Q: What chemical problem does this site pose for a binder? The target is the anti-sigma F factor antagonist from Bacillaceae, also called stage II sporulation protein AA, and the binder is a 78-residue minibinder.
Target sequence: MIAFSIKAISEQEAVICLDGDLDIDSTEVVEENILPEMESYSQITFDFSKVPFVDSSGMGLLLNIVHALHDQHKSIKIINVNEDVQIVFDLLQIPEIIGEDIFL
Starting binder sequence: NPLSPRAVRVLRYVMKRQIEKFKEREGIDPELAERAKALVDEVDAEDLRQAYIKMFEGVVQGKPFADILEALLEEFGN

Computed backbone of the complex, before any changes:
């Protein structure tokens, strides 16, 4: 089960620190807790430093987040992805799908 | 480019763990889950890459996970 914390940088910008696995069991936390907390920000950074595992379900949740934010003309960045998670991102060509500039 | 040995290990682990999570969440037949995990351990690196892409596509499309596993077994089994 994934947890999160939010650090407001400004009224417009937040960093969301994810803590735990991003998989099918993350669905409710993402949809019911994380997404609503992002509504007031226009620039969002997801910090993956405490995310040791992402599977294809977690990737689908991430794509949905990115799509929703881009439809609202909001900015998203992803930082601190570990090597094993990066392998999954690269294999599924996620940077090509959503933009390599999202990843720092 | 071919998958590195590390990438192969990561993918086998990720896929098998996902199969177990969905088995519990969707009540998938334990025999189907075990056959799918065995397939994940047996396929070569290129088939593993393709199986993972197919699994991802099915999940994103919202297909029942049992149907995804059956499709993997049909395409990559034997």
């Amino acid at each position: 089960m994934i947890a999160f914390s939010i650090k407001a940088i400004s009224e417009q910008e937040a960093v969301i620190c994810l803590d735990g696995d991003l998989d099918i069991d993350s669905t409710e936390v993402v949809e019911e807790n994380i997404l609503p907390e992002m509504e007031s920000y226009s620039q969002i950074t997801f910090d993956f430093s405490k995310v040791p595992f992402v599977d294809s379900s977690g990737m689908g949740l991430l794509l949905n987040i990115v799509h929703a934010l881009h439809d609202q003309h909001k900015s998203i960045k992803i930082i601190n992805v570990n090597e094993d998670v990066q392998i999954v991102f690269d294999l599924l060509q996620i940077p090509e799908i959503i933009g390599e500039d999202i990843f720092l | 480019n071919p998958l590195s040995p590390r990438a192969v290990r990561v993918l086998r682990y990720v896929m098998k763990r996902q199969i177990e999570k969905f088995k519990e969440r969707e009540g998938i037949d334990p025999e189907l889950a075990e056959r799918a995990k065995a397939l994940v351990d047996e396929v070569d690196a290129e088939d593993l890459r393709q199986a993972y892409i197919k699994m991802f596509e099915g999940v994103v499309q919202g297909k029942p996970f049992a149907d995804i596993l059956e499709a993997l077994l049909e395409e990559f089994g034997n």

A: The site mixes two surfaces. One is acidic, with target residues Asp21, Asp23, Asp25, Glu28, Asp55, Glu83 and Asp84. The other is greasy, with Met59, Leu63, Ile87, Leu91 and Leu92, and the polar Ser56 and Ser57 lie close by. A binder has to answer charge and bury nonpolar surface at once. In the starting design, helix 1 carries Arg6, Arg17, Lys21 and Arg25, which form salt bridges with the acids, while helix 3 sets Tyr52 and Phe56 against the serines and the greasy patch. All structures and binding effects discussed here are computed estimates, and only experiments could confirm them.

Q: Start on helix 3. Could you give me your verdict on Ile53Lys: a help, a hindrance, or neither for binding the target?

A: Neither, by prediction; the starting design remains the current lead. Ile53 only grazes the target's Leu91 and Leu92, and Lys53 does the same. Binder Tyr52 loses its contact with Leu91. A position this lightly engaged probably has little to lose when a charge replaces a nonpolar side chain.

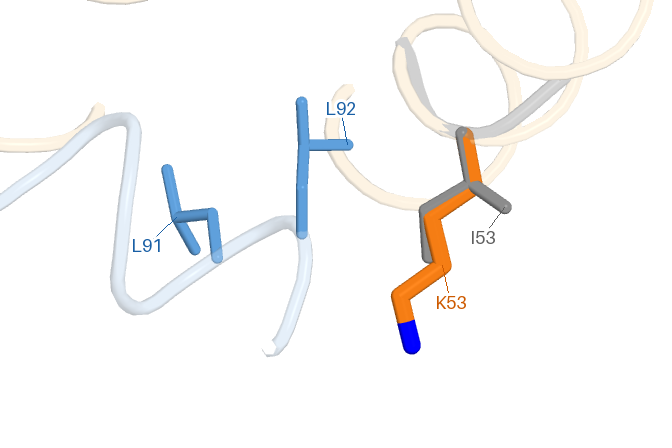
Close-up of Ile53Lys, with the old side chain in gray, the new one in orange and the target's Leu91 and Leu92 in blue. Throughout, dashed lines are the polar contacts of just the one model drawn; some don't hold up in repeat predictions, and the text doesn't count them.

Q: Identify the impact of Gln18Glu, on helix 1, on the binding strength of this binder.

A: Predicted binding strength increases, so this candidate becomes the current lead. Gln18 touches the target's Asp55 and hydrogen-bonds to Ser56. Glu18 keeps both contacts and adds hydrogen bonds to Ser57 and to the backbone of both serines. It does put a negative charge near Asp55, but the added hydrogen bonding probably outweighs that repulsion.

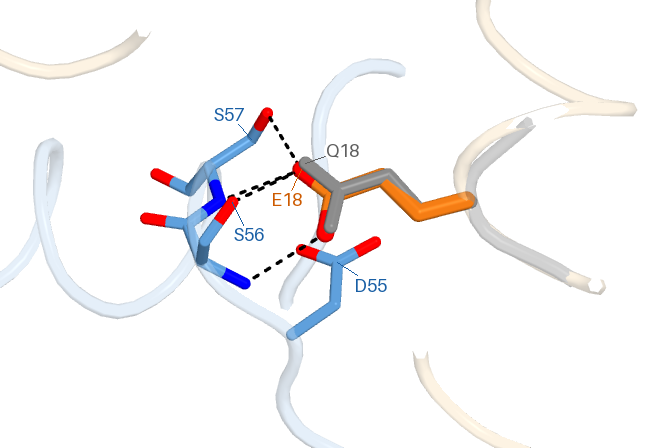
Close-up of Gln18Glu beside the target's Asp55, Ser56 and Ser57.

Q: If you tried Glu31Asp in the binder's helix 2, what outcome for binding would you anticipate?

A: Essentially no change is predicted, and the Glu18 design stays the lead. Neither Glu31 nor Asp31 has a steady contact with the target. The substitution also keeps the negative charge, so there is little here for the target to notice.

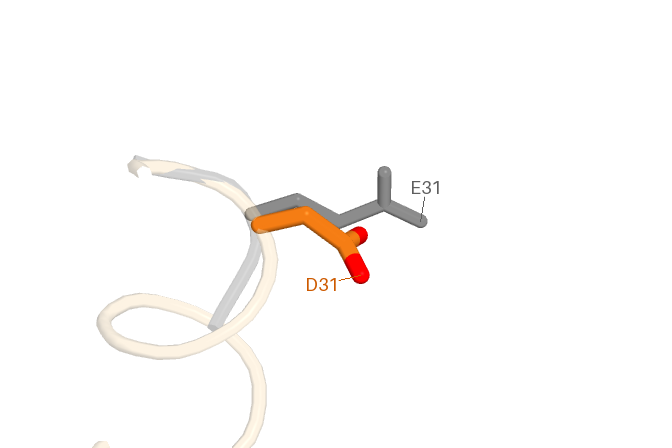
Close-up of Glu31Asp, with no target residue near enough to be drawn.

Q: Summarise the binding consequence of the Arg17Asp/Phe56Glu/Val59Gln variant for the target.

A: Much reduced binding is predicted, and the lead is unchanged. In the lead, Arg17 pairs with the target's Asp21 and touches Phe53, Phe56 sits against Ser56, Met59 and Leu92, and Val59 touches Ser57. The model of this candidate is too uncertain for its new contacts to be read. Two of the substitutions add negative charge near an acidic target, a likely liability, but the three effects can't be separated.

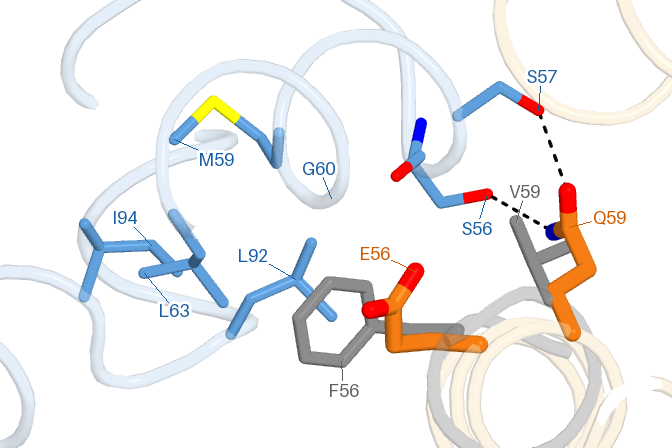
Close-up of Phe56Glu and Val59Gln near target residues including Ser56, Ser57, Met59 and Leu92.

Q: Would you be able to tell me whether Glu18Gly/Arg25Val/Tyr52Ala damages the interface between this binder and the target?

A: Yes, predicted binding suffers badly, and the lead holds its place. Gly18 has no side chain to reach the target's serines, so those hydrogen bonds go. Val25 still touches Ile24 but can't form the salt bridges Arg25 makes with Asp25 and Glu28. Ala52 gives up Tyr52's contacts with Ser56, Val88 and most of Leu92. Which loss matters most is unresolved.

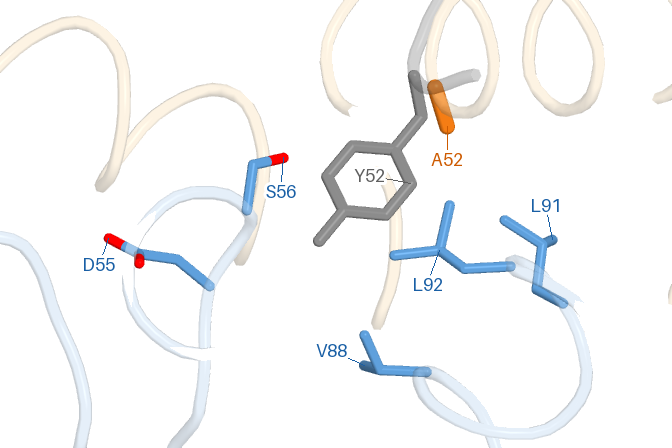
Close-up of Tyr52Ala near the target's Asp55, Ser56, Val88, Leu91 and Leu92.

Q: Does Arg6Leu/Val14Ile/Glu18Pro/Tyr52Phe undermine what the current lead already does well against the target?

A: Yes, it undermines it severely, according to the predictions, and it isn't carried forward. Arg6 forms salt bridges with the target's Glu83 and Asp84, which a leucine can't do. Proline at 18 removes the acid and tends to disrupt a helix. Val14 normally touches Phe53 and Asp55, and Tyr52 hydrogen-bonds to the backbone of Ser56. The modelled complex is too unsettled to show what replaces any of this, or to assign blame.

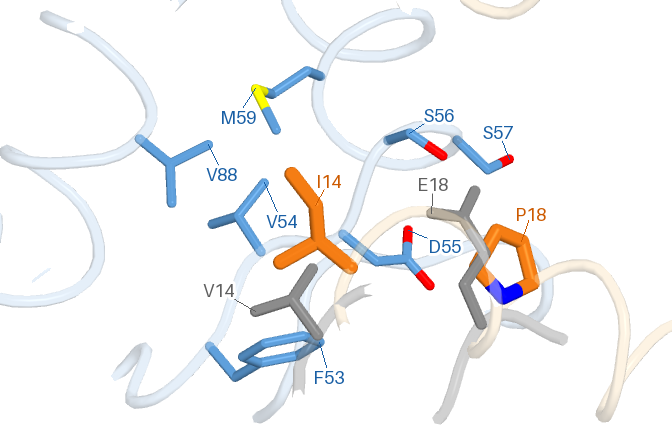
Close-up of Val14Ile and Glu18Pro near target residues including Phe53, Asp55, Ser56 and Ser57.

Q: Could you give me your verdict on Arg17Ile/Ile53Val/Phe56Val: a help, a hindrance, or neither?

A: A large hindrance, by prediction; the lead stays put. Ile17 still touches the target's Phe53 but loses the salt bridge with Asp21. Val56 keeps Ser56 and Leu92 but no longer reaches Met59, probably because it is smaller than phenylalanine. Val53 barely meets Leu92. Elsewhere, Lys21 loses its salt bridge with Asp25, and Tyr52 lets go of Ser56. The shares of blame remain open.

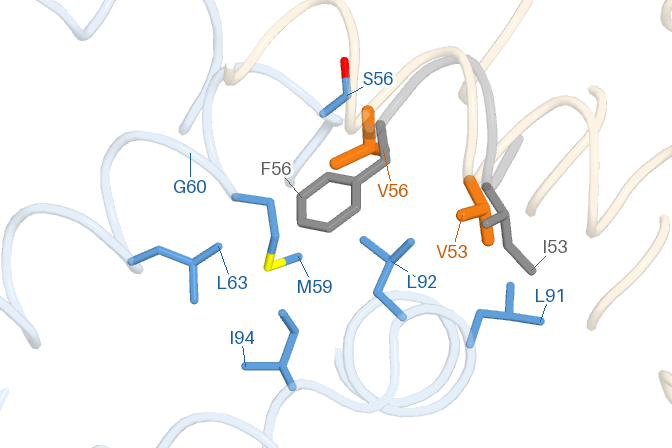
Close-up of Phe56Val and Ile53Val near target residues including Ser56, Met59, Leu91 and Leu92.

Q: Identify the impact of Arg17Ala/Lys21Leu/Phe22Met/Arg49Val on binding strength.

A: Predicted binding strength decreases, plainly though not drastically, and the lead is kept. Ala17 has no steady target contact, and Leu21 touches Asp23 and Ile24 without the salt bridges Lys21 makes with Asp23 and Asp25. Met22 keeps Ile24 but drops Ser57, while Val49 gains a firmer contact with Leu91. Removing three positive charges probably weakens the match to an acidic surface, though the set was tested only together.

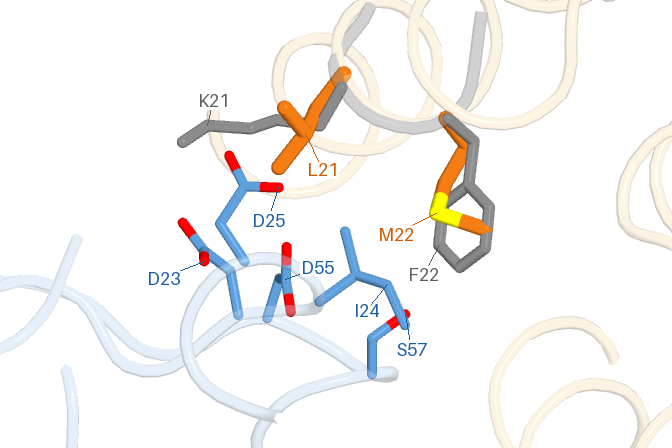
Close-up of Lys21Leu and Phe22Met near the target's Asp23, Ile24, Asp25, Asp55 and Ser57.

Q: If you tried Phe56Asp alone, what outcome for binding would you anticipate?

A: A steep decline is predicted, and the lead survives. Asp56 still touches the target's Ser56 and Leu92 but loses Met59. With no other substitution present, the drop belongs to this position. A small charged side chain is probably a poor replacement for an aromatic ring against nonpolar neighbors.

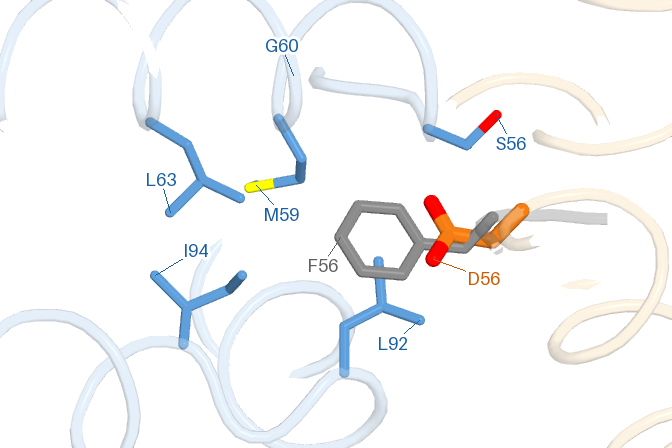
Close-up of Phe56Asp near target residues including Ser56, Met59, Leu63 and Leu92.

Q: Summarise the binding consequence of the Leu11Thr/Asp44Asn/Glu57Gln variant.

A: Enhanced binding is predicted, and this candidate becomes the current lead. The contacts don't explain why. Thr11 touches the target's Leu91 just as Leu11 did, and positions 44 and 57 have no steady contact before or after. Phe56 gains Ile94 while Tyr52 loses Val88. Two negative charges leave the binder, which may suit an acidic target, but no single substitution can take the credit.

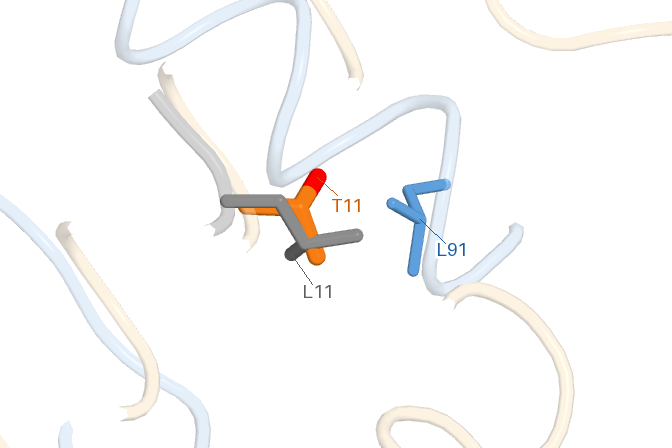
Close-up of Leu11Thr beside the target's Leu91.

Q: Would you be able to tell me whether Arg6Lys damages the interface?

A: No, predicted binding holds about level, so the lead is not replaced. Lys6 keeps the salt bridges with the target's Glu83 and Asp84 and the contact with Ile87. Only Val10's touch on Asp84 disappears. Either positive side chain seems able to serve here, presumably because the charge is retained.

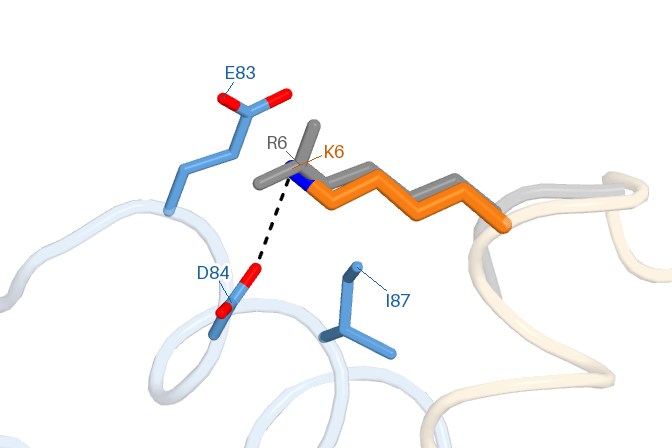
Close-up of Arg6Lys near the target's Glu83, Asp84 and Ile87.

Q: Does Thr11Leu/Glu18Gln/Val59Ser undermine what the current lead does well?

A: Yes, by a wide margin in the predictions, and the lead stands. Leu11 still touches the target's Leu91. Gln18 keeps hydrogen bonds to both serines but loses the one to the backbone of Ser57, and Ser59 only grazes the serines where Val59 had touched Ser57. These modest contact losses don't fully account for so large a drop.

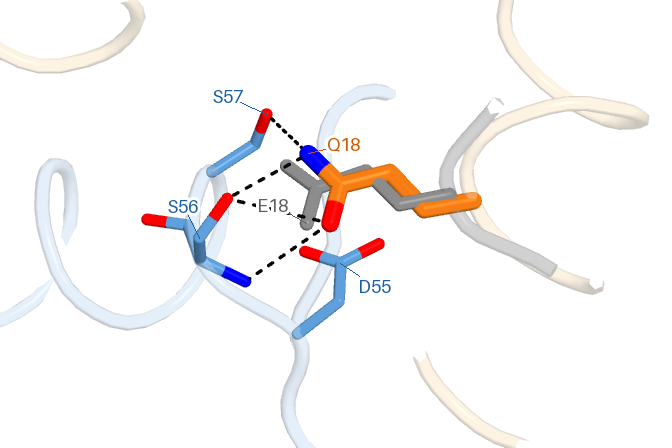
Close-up of Glu18Gln beside the target's Asp55, Ser56 and Ser57.

Q: Could you give me your verdict on Leu3Phe/Val14Leu/Glu18Phe/Lys21Arg: a help, a hindrance, or neither?

A: A marked hindrance, by prediction, leaving the lead as it was. The new contacts can't be read with confidence. In the lead, Leu3 touches the target's Leu91, Val14 touches Phe53 and Asp55, and Lys21 pairs with Asp23 and Asp25. Phe18 can't replace Glu18's side-chain hydrogen bonds to the serines, a probable cost, whereas Arg21 at least preserves charge. The individual effects stay tangled.

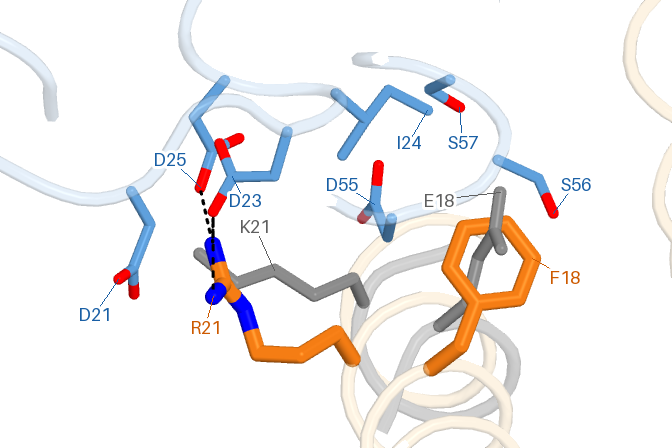
Close-up of Glu18Phe and Lys21Arg near target residues including Asp23, Asp25, Asp55, Ser56 and Ser57.

Q: Identify the impact of Thr11Ile/Phe22Arg/Arg25Ala/Tyr52Ala on binding strength.

A: Predicted binding strength is essentially unaffected, and the lead is retained. Ala25 loses the salt bridges with the target's Asp25 and Glu28, and Ala52 keeps only Leu91 of Tyr52's contacts. Against that, Ile11 adds Ile87, and Arg22 keeps Ile24 and hydrogen-bonds to Ser57. Gains and losses may be offsetting each other, so this set doesn't show that any one change is harmless alone.

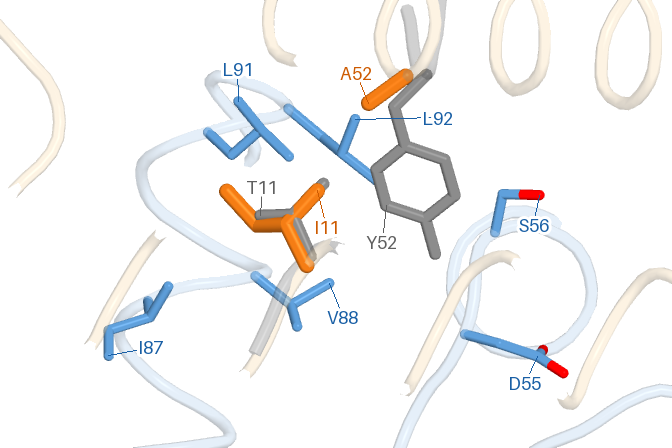
Close-up of Tyr52Ala and Thr11Ile near target residues including Ser56, Ile87, Leu91 and Leu92.

Q: If you tried Thr11Tyr/Glu18Ala/Arg25Ile/Phe56Gln, what outcome would you anticipate?

A: A severe decline is predicted, with no change of lead. Ala18 and Ile25 can't make the polar and charged contacts of Glu18 and Arg25, and Gln56 replaces an aromatic ring that touches the target's Met59, Leu63, Leu92 and Ile94. Putting a polar side chain there is probably unfavorable. The modelled pose is too uncertain to show how the new residues sit, or what Tyr11 contributes.

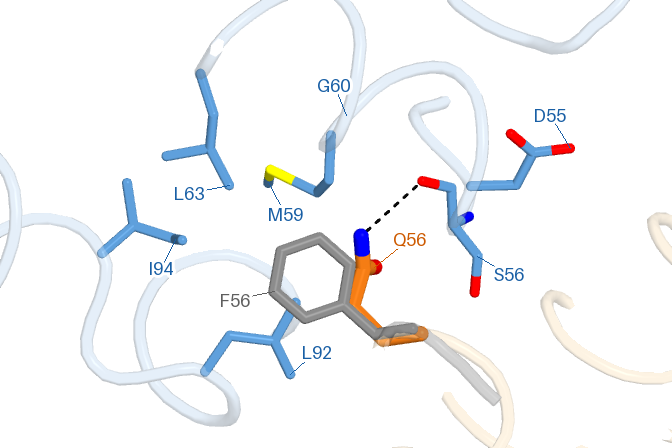
Close-up of Phe56Gln near target residues including Ser56, Met59, Leu63, Leu92 and Ile94.

Q: Summarise the binding consequence of the Tyr13Arg/Phe22Ile/Tyr52Ala/Val60Ile variant.

A: Enhanced binding is predicted, and this candidate takes over as the current lead. Arg13 gives up Tyr13's contact with the target's Phe53 for a salt bridge with Asp84, a sensible exchange of charge. Ile22 keeps Ile24 but loses Ser57. Ala52 has no steady contact, while the larger Ile60 reaches Ser56 and Leu63. The gain belongs to the set, not to any one member.

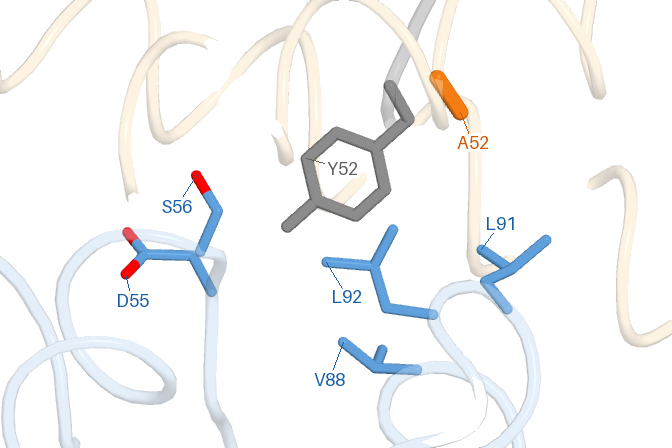
Close-up of Tyr52Ala near the target's Asp55, Ser56, Val88, Leu91 and Leu92.

Q: Would you be able to tell me whether Arg6Leu/Ala7Val/Arg25Gln damages the interface?

A: Yes, predicted binding suffers heavily, and the lead is unchanged. Leu6 still touches the target's Ile87 but loses the salt bridges with Glu83 and Asp84. Val7 keeps Ala7's contact with Ile87. Gln25 retains only a hydrogen bond to Asp25. Loss of two positive charges facing acids is a likely contributor, though the substitutions weren't separated.

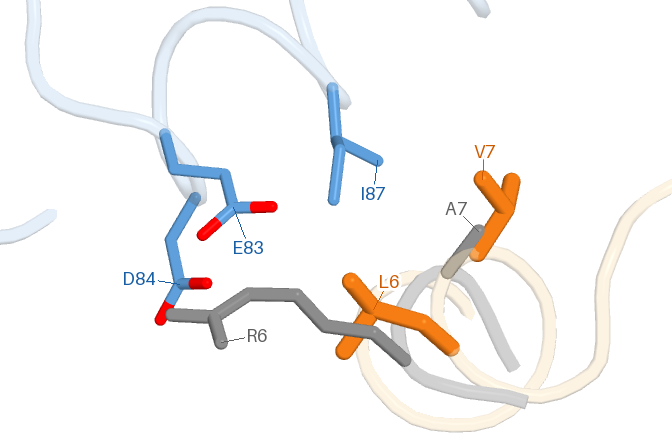
Close-up of Arg6Leu and Ala7Val near the target's Glu83, Asp84 and Ile87.

Q: Which design stands at the end, and how does it compare with the start?

A: The best is the Tyr13Arg/Phe22Ile/Tyr52Ala/Val60Ile candidate, which also carries Gln18Glu and Leu11Thr/Asp44Asn/Glu57Gln from the earlier leads. It is predicted to bind far better than the starting design.
Final binder sequence: NPLSPRAVRVTRRVMKREIEKIKEREGIDPELAERAKALVDEVNAEDLRQAAIKMFQGVIQGKPFADILEALLEEFGN

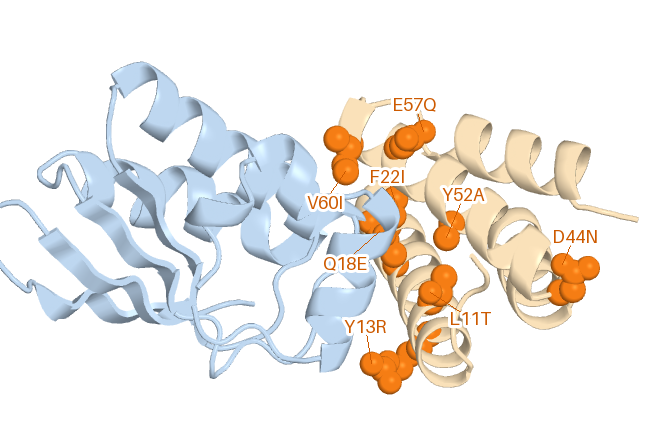
The whole final complex, with the target in pale blue, the binder in pale orange and the side chains that differ from the start as orange spheres.

Q: So what does this target want from a binder?

A: The predictions favor positive charge along helix 1. At position 6, lysine matches arginine, while both sets containing leucine fall far behind. Arg17 and Lys21 face the target's Asp21, Asp23 and Asp25, and every set that alters either one does worse, though never in isolation. Arg25 is less certain, since one set without it holds level. Arg13 joins the acid-facing group in the final design.

At position 18, glutamate is favored over glutamine by a direct comparison, apparently because hydrogen bonds to Ser56 and Ser57 matter more than the nearby Asp55. On helix 3, position 56 wants phenylalanine against Met59 and Leu92: aspartate alone is very costly, and sets with glutamate, valine or glutamine also fail. Tyr52 looks replaceable in the right company, and position 22 accepts varied side chains in some sets. What to avoid, then, is acid or lost bulk at position 56, and the loss of positive charge opposite the target's acids.